Target, the Rhizobium protein annotated as propeptide PepSY and peptidase M4 (possibly a single domain of it): MMIAGSTLTLLLMVAAHSPASADADNRPRHEQDMERQRIRDDVERGVTKSLATLRQIVLARVAGQIVSTKPDREDDRLIYEFRILRDDNRMIEVEVDAASGDILEIENE

Starting minibinder, 76 residues: SEQARLEKPMTEDDLMLMDKLKYDFLQAVKRAAKERGEDSPAAIQAVFKAFVPVLLPVMRRRVEERLAREAREGRR

A model of the two together, with the target as the first chain:
Amino acid sequence: MMIAGSTLTLLLMVAAHSPASADADNRPRHEQDMERQRIRDDVERGVTKSLATLRQIVLARVAGQIVSTKPDREDDRLIYEFRILRDDNRMIEVEVDAASGDILEIENE
Amino acid sequence: SEQARLEKPMTEDDLMLMDKLKYDFLQAVKRAAKERGEDSPAAIQAVFKAFVPVLLPVMRRRVEERLAREAREGRR
């Protein structure tokens, strides 16, 4: 057990200074739960690739740290919008088709 | 890589939660830097990069606790 307790305390203090649920999703809780369940079911059925796989596809194209993953459903097509923080502090947005793994868009912010 | 290995047992829910925590932390650091007039991209990046290695063990423990709970409940 080599992790210092001060590091955990620092994380808790940062979380306490962030507004809980500051990134509001305007959808009702029920619709959010249904979409999450559908995403899990589709991966289990092989309809879409797992998010772990899609993250590897994206990071092979755009190196950095994924800091945002937003599922977006368009006409039953699931698209993930990833935001990647690069080492030079630029933010890159990448849209990926969840079924095919195809990268649909790469955009600098 | 170490992060890719740690992510293998994570579900979609686990990964989205981890990314939300990373995002919320990054936004908090940016707000604090802006309020202080110390909006240095390099400084913000350094603080964020120090956070990530601390978050990964927290996520690992969460996954382990879920798997242990599922084993006790006879998951189908």

The site spans helices and strands of the target. The helices offer nonpolar side chains such as L10, L11, I39, V43 and L51, along with the positive R36, R40 and R55. The strands contribute Q65 to T69 and L85, with D87 in a nearby loop. The binder meets these surfaces mainly through its second and third helices.

All structures and binding effects here are inferred by computation, and none has been measured. Each mutant is made from, and compared with, the template, meaning the best design so far. Substitutions always refer to the binder.

## L15E

Might L15E make this a weaker binder? Yes, it is predicted to be far weaker, and the template stays. L15, in helix 2, rests against the target's L51, A52 and R55. The mutant has no reliable modelled placement. Although R55 could offer glutamate a partner, putting a charge against L51 and A52 probably costs too much.

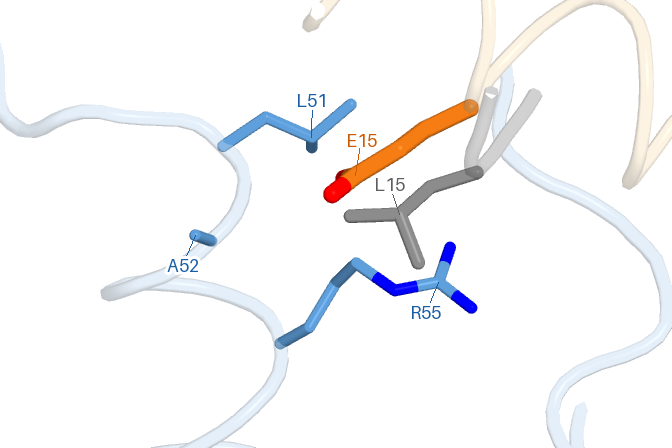
L15E beside target L51, A52 and R55, with the old side chain gray, the new one orange and target residues blue. In every panel, a dashed line is a polar contact in that particular model; the text follows the consensus of the predictions, so the two can differ.

## M16L

Hypothetically, would M16L loosen or tighten the binder's hold on the target? It is predicted to loosen it, so methionine stays. M16, in helix 2, touches target I39, L51 and P71. Leucine keeps L51 but trades the others for R36 and T69. Despite some new contacts elsewhere, binder E7 loses its salt bridge to target R55. The flexible, unbranched methionine may simply fit better.

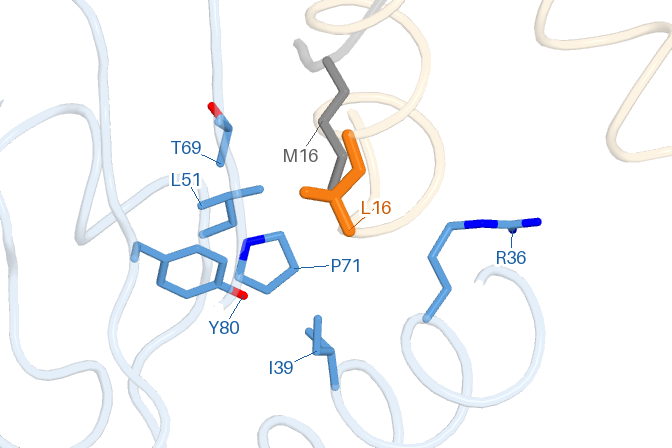
M16L with target R36, I39, L51, T69, P71 and Y80.

## K22R

Would K22R be preferred over the template? No, the template is predicted to bind far better. K22, in helix 2, hydrogen bonds to target Q65 and the backbone of I66, despite the like charge of nearby R55. Arginine keeps the backbone bond and the repulsion but loses Q65, suggesting that its broader tip suits this spot poorly.

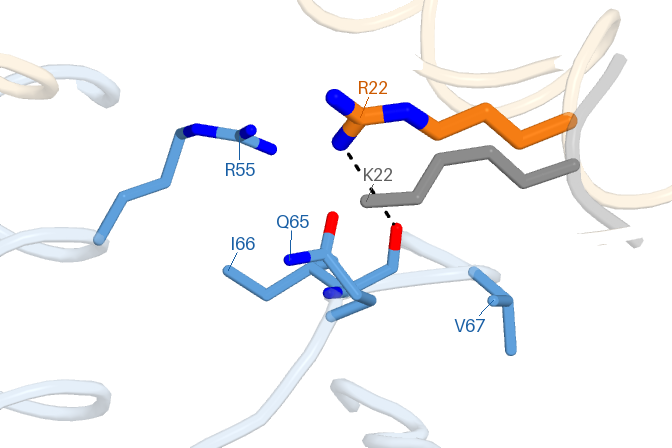
K22R with target R55, Q65, I66 and V67.

## D13Y

Consider D13Y: does it raise, lower or preserve binding? It lowers predicted binding sharply and is dropped. D13, in helix 2, forms a salt bridge with target R40. Neutral tyrosine cannot, and lies against target R36 instead. Binder E7 and L15 also lose touch with target R55, so the disturbance spreads.

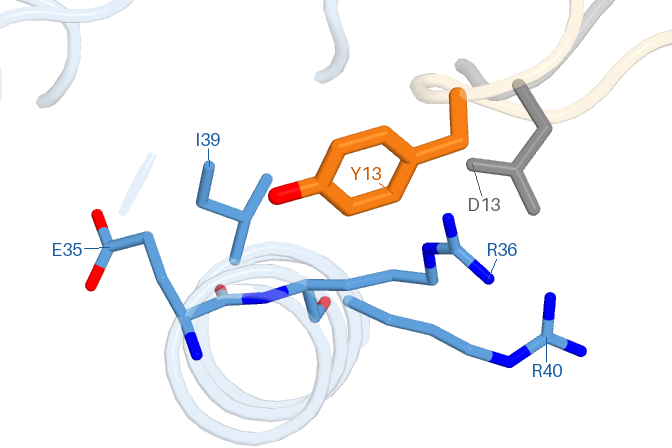
D13Y with target E35, R36, I39 and R40.

## E7Q/D19E

Would E7Q/D19E be a step backward? Yes, predicted binding worsens greatly, and the template stands. E7 in helix 1 and D19 in helix 2 both pair with target R55, and D19 also hydrogen bonds to T69. The mutant yields no dependable complex. Removing one charge and pushing the other farther out may upset this arrangement, but their effects cannot be separated.

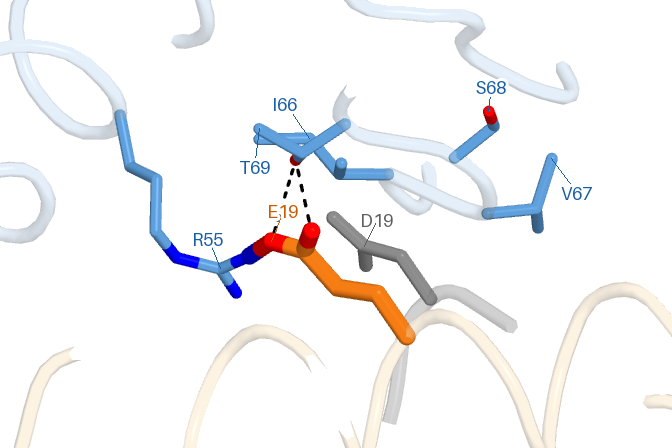
D19E with target R55, I66, V67, S68 and T69.

## R31H

Does R31H bind more tightly than the template? No, about as tightly in the prediction, so it is not kept. R31, in helix 2, only grazes target P19, and histidine makes no lasting contact. There seems to be little to lose here.

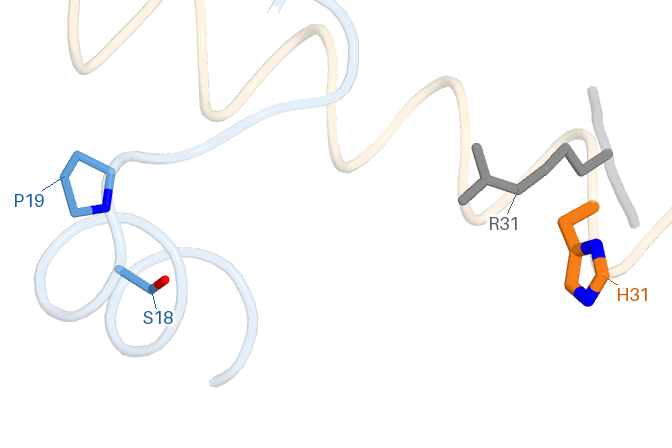
R31H near target S18 and P19.

## D13V

Might D13V weaken the binder? Yes, predicted binding falls steeply, and aspartate stays. Like tyrosine, valine gives up the salt bridge to target R40 and touches R36. The binder shifts, and its E7 parts from target R55. With both a large and a small replacement faring badly, the missing negative charge is the likely cause.

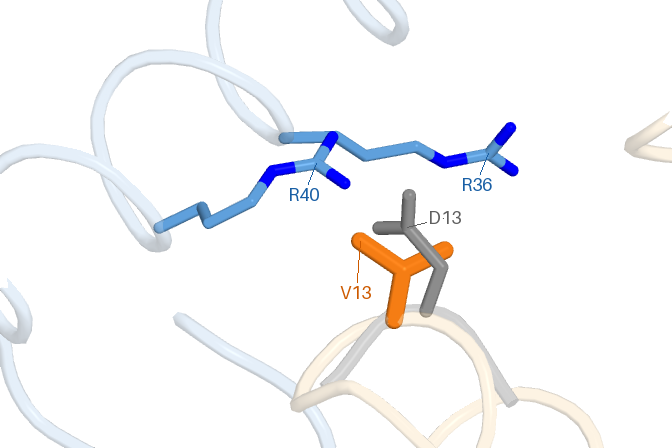
D13V with target R36 and R40.

## V29A

Would V29A leave the binder weaker or stronger? Stronger, by prediction, and this mutant becomes the template. Neither valine nor alanine at this helix 2 position touches the target steadily, so the contacts do not explain the gain. Alanine's greater preference for helices is one possibility.

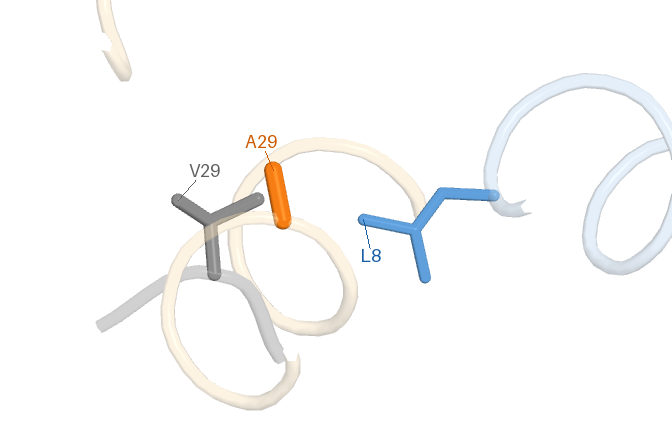
V29A near target L8.

## Q45W

Would Q45W be preferred for engaging the target? No, the template is expected to bind better and is retained. Q45, in helix 3, touches target L85, D87 and N89 and hydrogen bonds to the backbone of R86. Tryptophan keeps only L85. The binder shifts, and its K49 loses a salt bridge to target D87. The bulky ring probably suits this polar edge poorly.

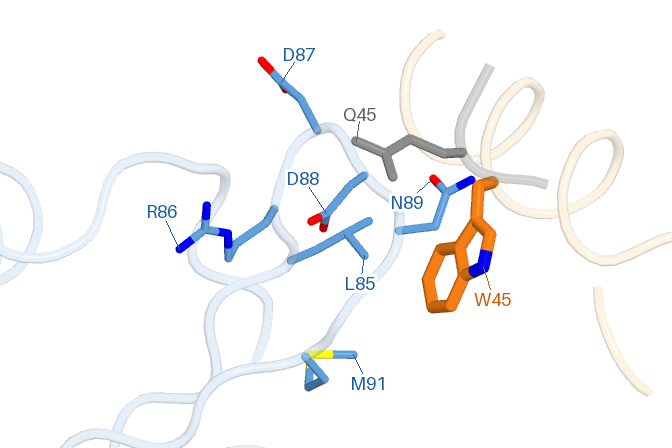
Q45W with target L85, R86, D87, D88, N89 and M91.

## A43V/V52I

Consider A43V/V52I: is binding raised, lowered or preserved? It is predicted to be preserved, and the template is unchanged. In helix 3, the new V43 just reaches target T7, while I52 brushes target Q65 much as valine did. Contacts appear elsewhere, including a hydrogen bond from binder Y23 to target R83, without a net benefit.

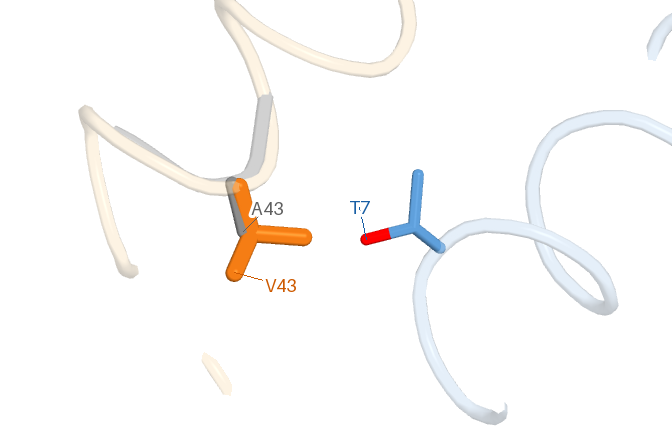
A43V near target T7, with the old binder laid onto the new pose.

## M18F

Would M18F be a step backward? No, it is a predicted step forward, and it joins V29A in the template. Both side chains at this helix 2 position only skim target R55. Elsewhere, binder Q3 gains a hydrogen bond to target Q65, and binder V52 settles against the same residue. The ring may therefore help indirectly, by adjusting how the helices sit.

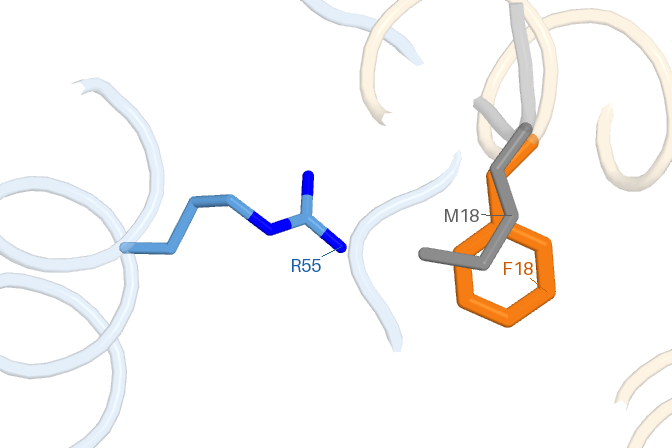
M18F beside target R55.

## R36Q/V58R

Does R36Q/V58R bind more tightly? No, its predicted binding is about level, and it is set aside. Neither original residue has a steady target contact. The new Q36 in helix 2 brushes target T9 and L10, while R58 in helix 3 remains unengaged. Binder P41 gains target N89 as binder F25 loses target L11, perhaps an even trade.

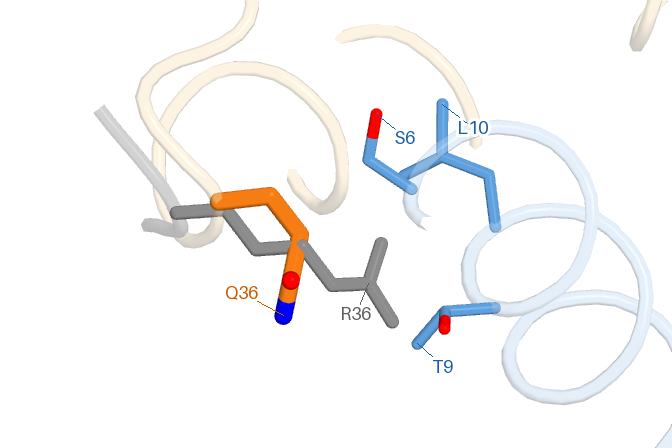
R36Q near target S6, T9 and L10, with the old binder laid onto the new pose.

## A4S/A28L

Might A4S/A28L be a weaker binder? Not weaker, just equivalent in the prediction, so the template stays. In helix 1, serine gives up alanine's faint contact with target Q56. In helix 2, leucine reaches target L10 and V14, but only lightly, and binder F25 loses target L11. These peripheral contacts appear to count for little.

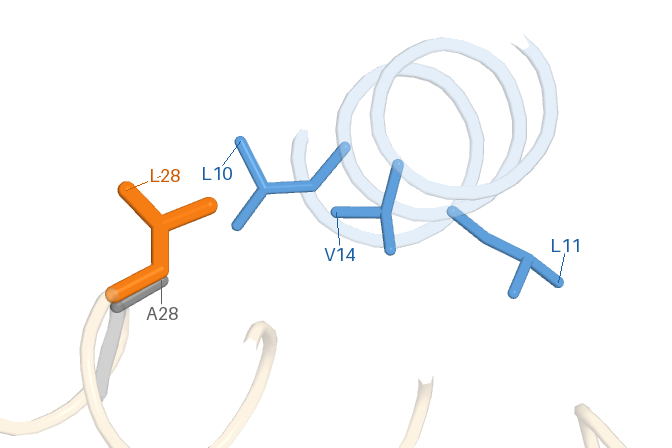
A28L near target L10, L11 and V14.

## D13N/D19W

Hypothetically, would D13N/D19W bind better or worse? Far worse, by prediction, and it is discarded. In this template D13 forms salt bridges with target R36 and R40, whereas asparagine holds no steady contact. W19 spreads across target L51, R55, I66, T69 and F82 but forfeits aspartate's salt bridge to R55 and hydrogen bond to T69. Binder L15 also loses target L51 and R55. Either substitution could be responsible, though the result fits the other losses at position 13.

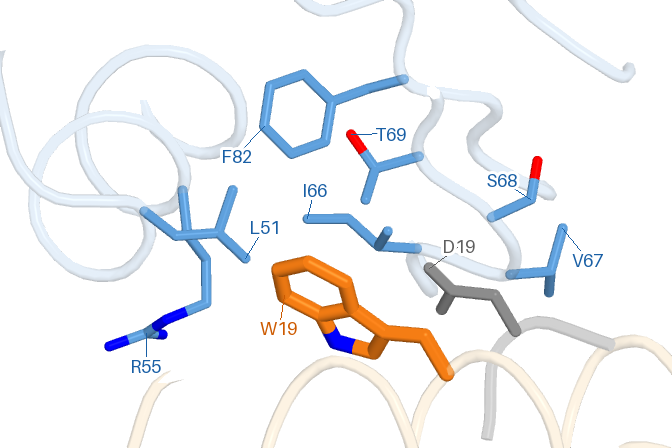
D19W with target L51, R55, I66, V67, S68, T69 and F82.

## V47P/L67K

Would V47P/L67K be preferred over the template? Yes, it is predicted to bind better and becomes the new template. Neither helix 3 position contacts the target steadily, before or after. However, binder L26 now meets target V67, and binder P41 and I44 engage target N89. Proline might reshape the helix and lysine might suit an exposed surface, but neither can be credited alone.

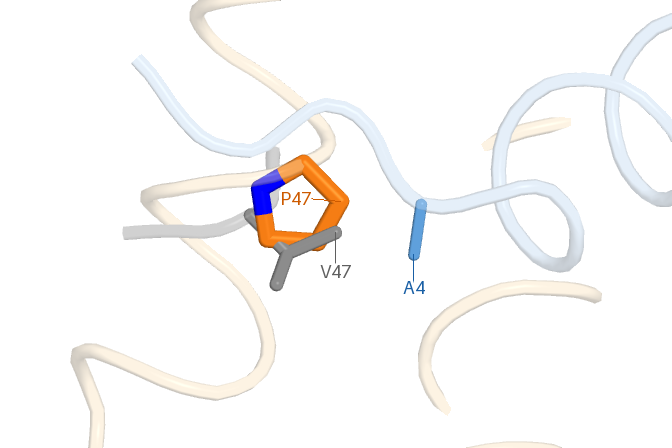
V47P near target A4.

## E12D/P41M

Consider E12D/P41M: does it raise, lower or preserve binding? It lowers predicted binding and is not adopted. E12, in helix 2, lies along target I39, V43 and L51 and hydrogen bonds to the L51 backbone. The shorter aspartate keeps that bond and adds one to A52, but leaves I39 and V43. In helix 3, M41 touches target L85 and N89 without P41's backbone hydrogen bond to N89. Either loss could matter.

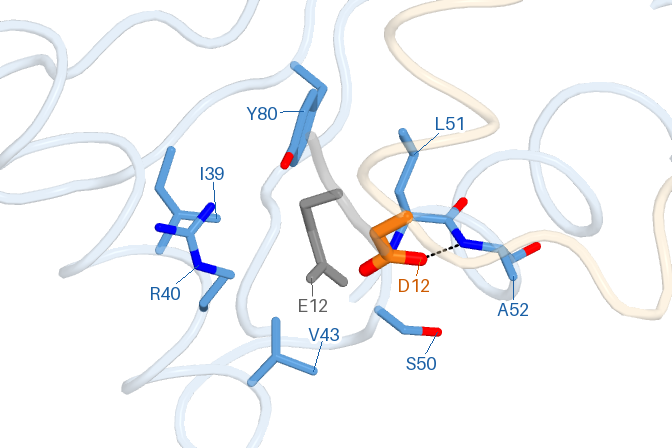
E12D with target I39, R40, V43, S50, L51, A52 and Y80.

## F25Y

Would F25Y be a step backward? No, the prediction is more like standing still, and phenylalanine stays. F25, in helix 2, leans on target L10, while tyrosine leans on L11. Either ring seems able to cover this nonpolar stretch.

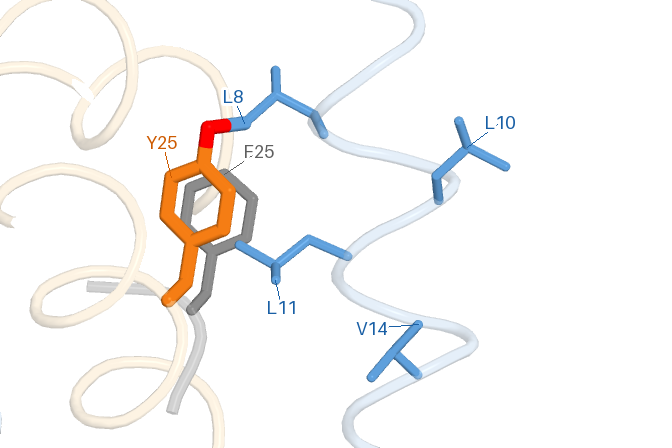
F25Y with target L8, L10, L11 and V14.

## L15D/I44K

Does L15D/I44K bind more tightly than the template? No, it is predicted to bind far less tightly and is dropped. L15 had covered target L51, A52 and R55, and I44 in helix 3 had touched target N89. No trustworthy placement emerges for the mutant. The earlier L15E result suggests that an acid at position 15 could be enough, though I44K may contribute.

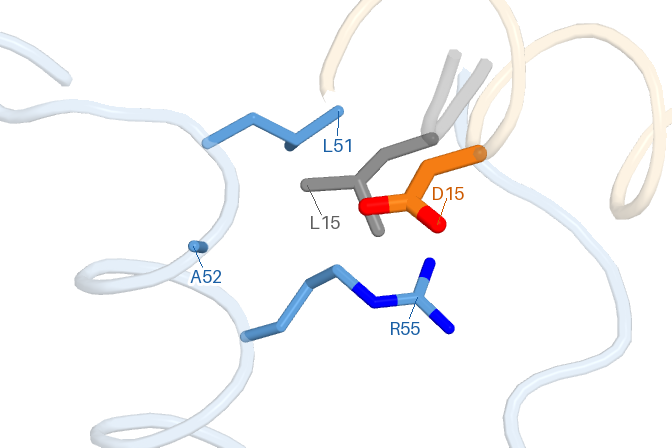
L15D with target L51, A52 and R55.

## F51P

Might F51P weaken the binder? Yes, predicted binding drops greatly, and the template stands. F51 sits in helix 3 against target L11, and the mutant's position on the target is uncertain. Proline removes the aromatic surface and a backbone hydrogen bond donor, so it may harm both the contact and the helix.

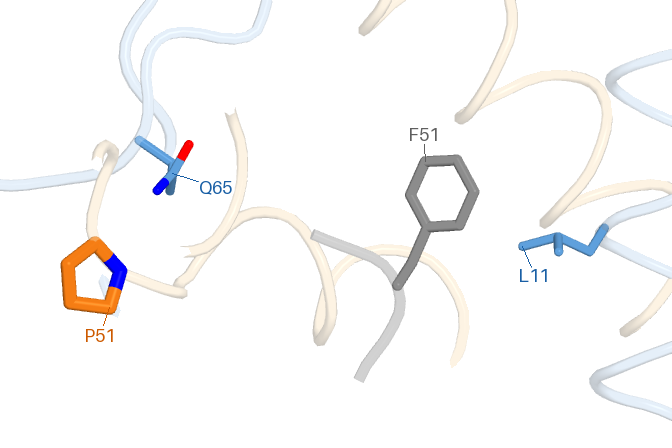
F51P with target L11 and Q65, the mutant laid onto the earlier design's pose.

## The design and the target

The best design overall carries M18F, V29A, V47P and L67K: SEQARLEKPMTEDDLMLFDKLKYDFLQAAKRAAKERGEDSPAAIQAPFKAFVPVLLPVMRRRVEERKAREAREGRR

Its interface is modelled with confidence, and it is predicted to bind far better than the starting design.

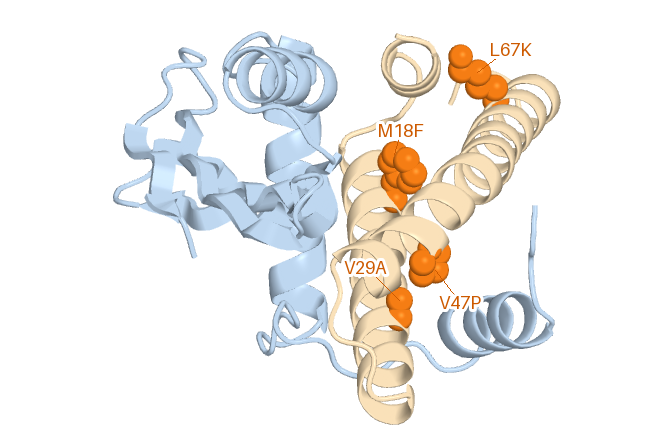
The whole final complex, with the target pale blue, the binder pale orange and side chains that differ from the start as orange spheres.

The predictions favor keeping the contact face of helix 2 intact. They call for an acid at binder position 13, facing target R36 and R40, leucine at 15 against target L51 and A52, methionine at 16, and lysine at 22 for target Q65 and I66. Binder E7 and D19, which pair with target R55, and E12, which reaches target I39 and V43, also look worth keeping, although each was changed only alongside another residue.

In helix 3, the predictions favor glutamine at 45 by the target's R86 and D87, and phenylalanine at 51 against target L11. Binder L26 and F48 cover target V67 and L85, and binder K49 pairs with target D87, though these positions are untested. Position 25 accepts either phenylalanine or tyrosine.

The changes to avoid, on these predictions, are neutralizing position 13, placing an acid at 15, swapping lysine for arginine at 22, and putting tryptophan at 45 or proline at 51. The computed gains all come from positions with little or no direct target contact, so this target appears to want its existing charge pairs and nonpolar contacts preserved while the residues around them are tuned.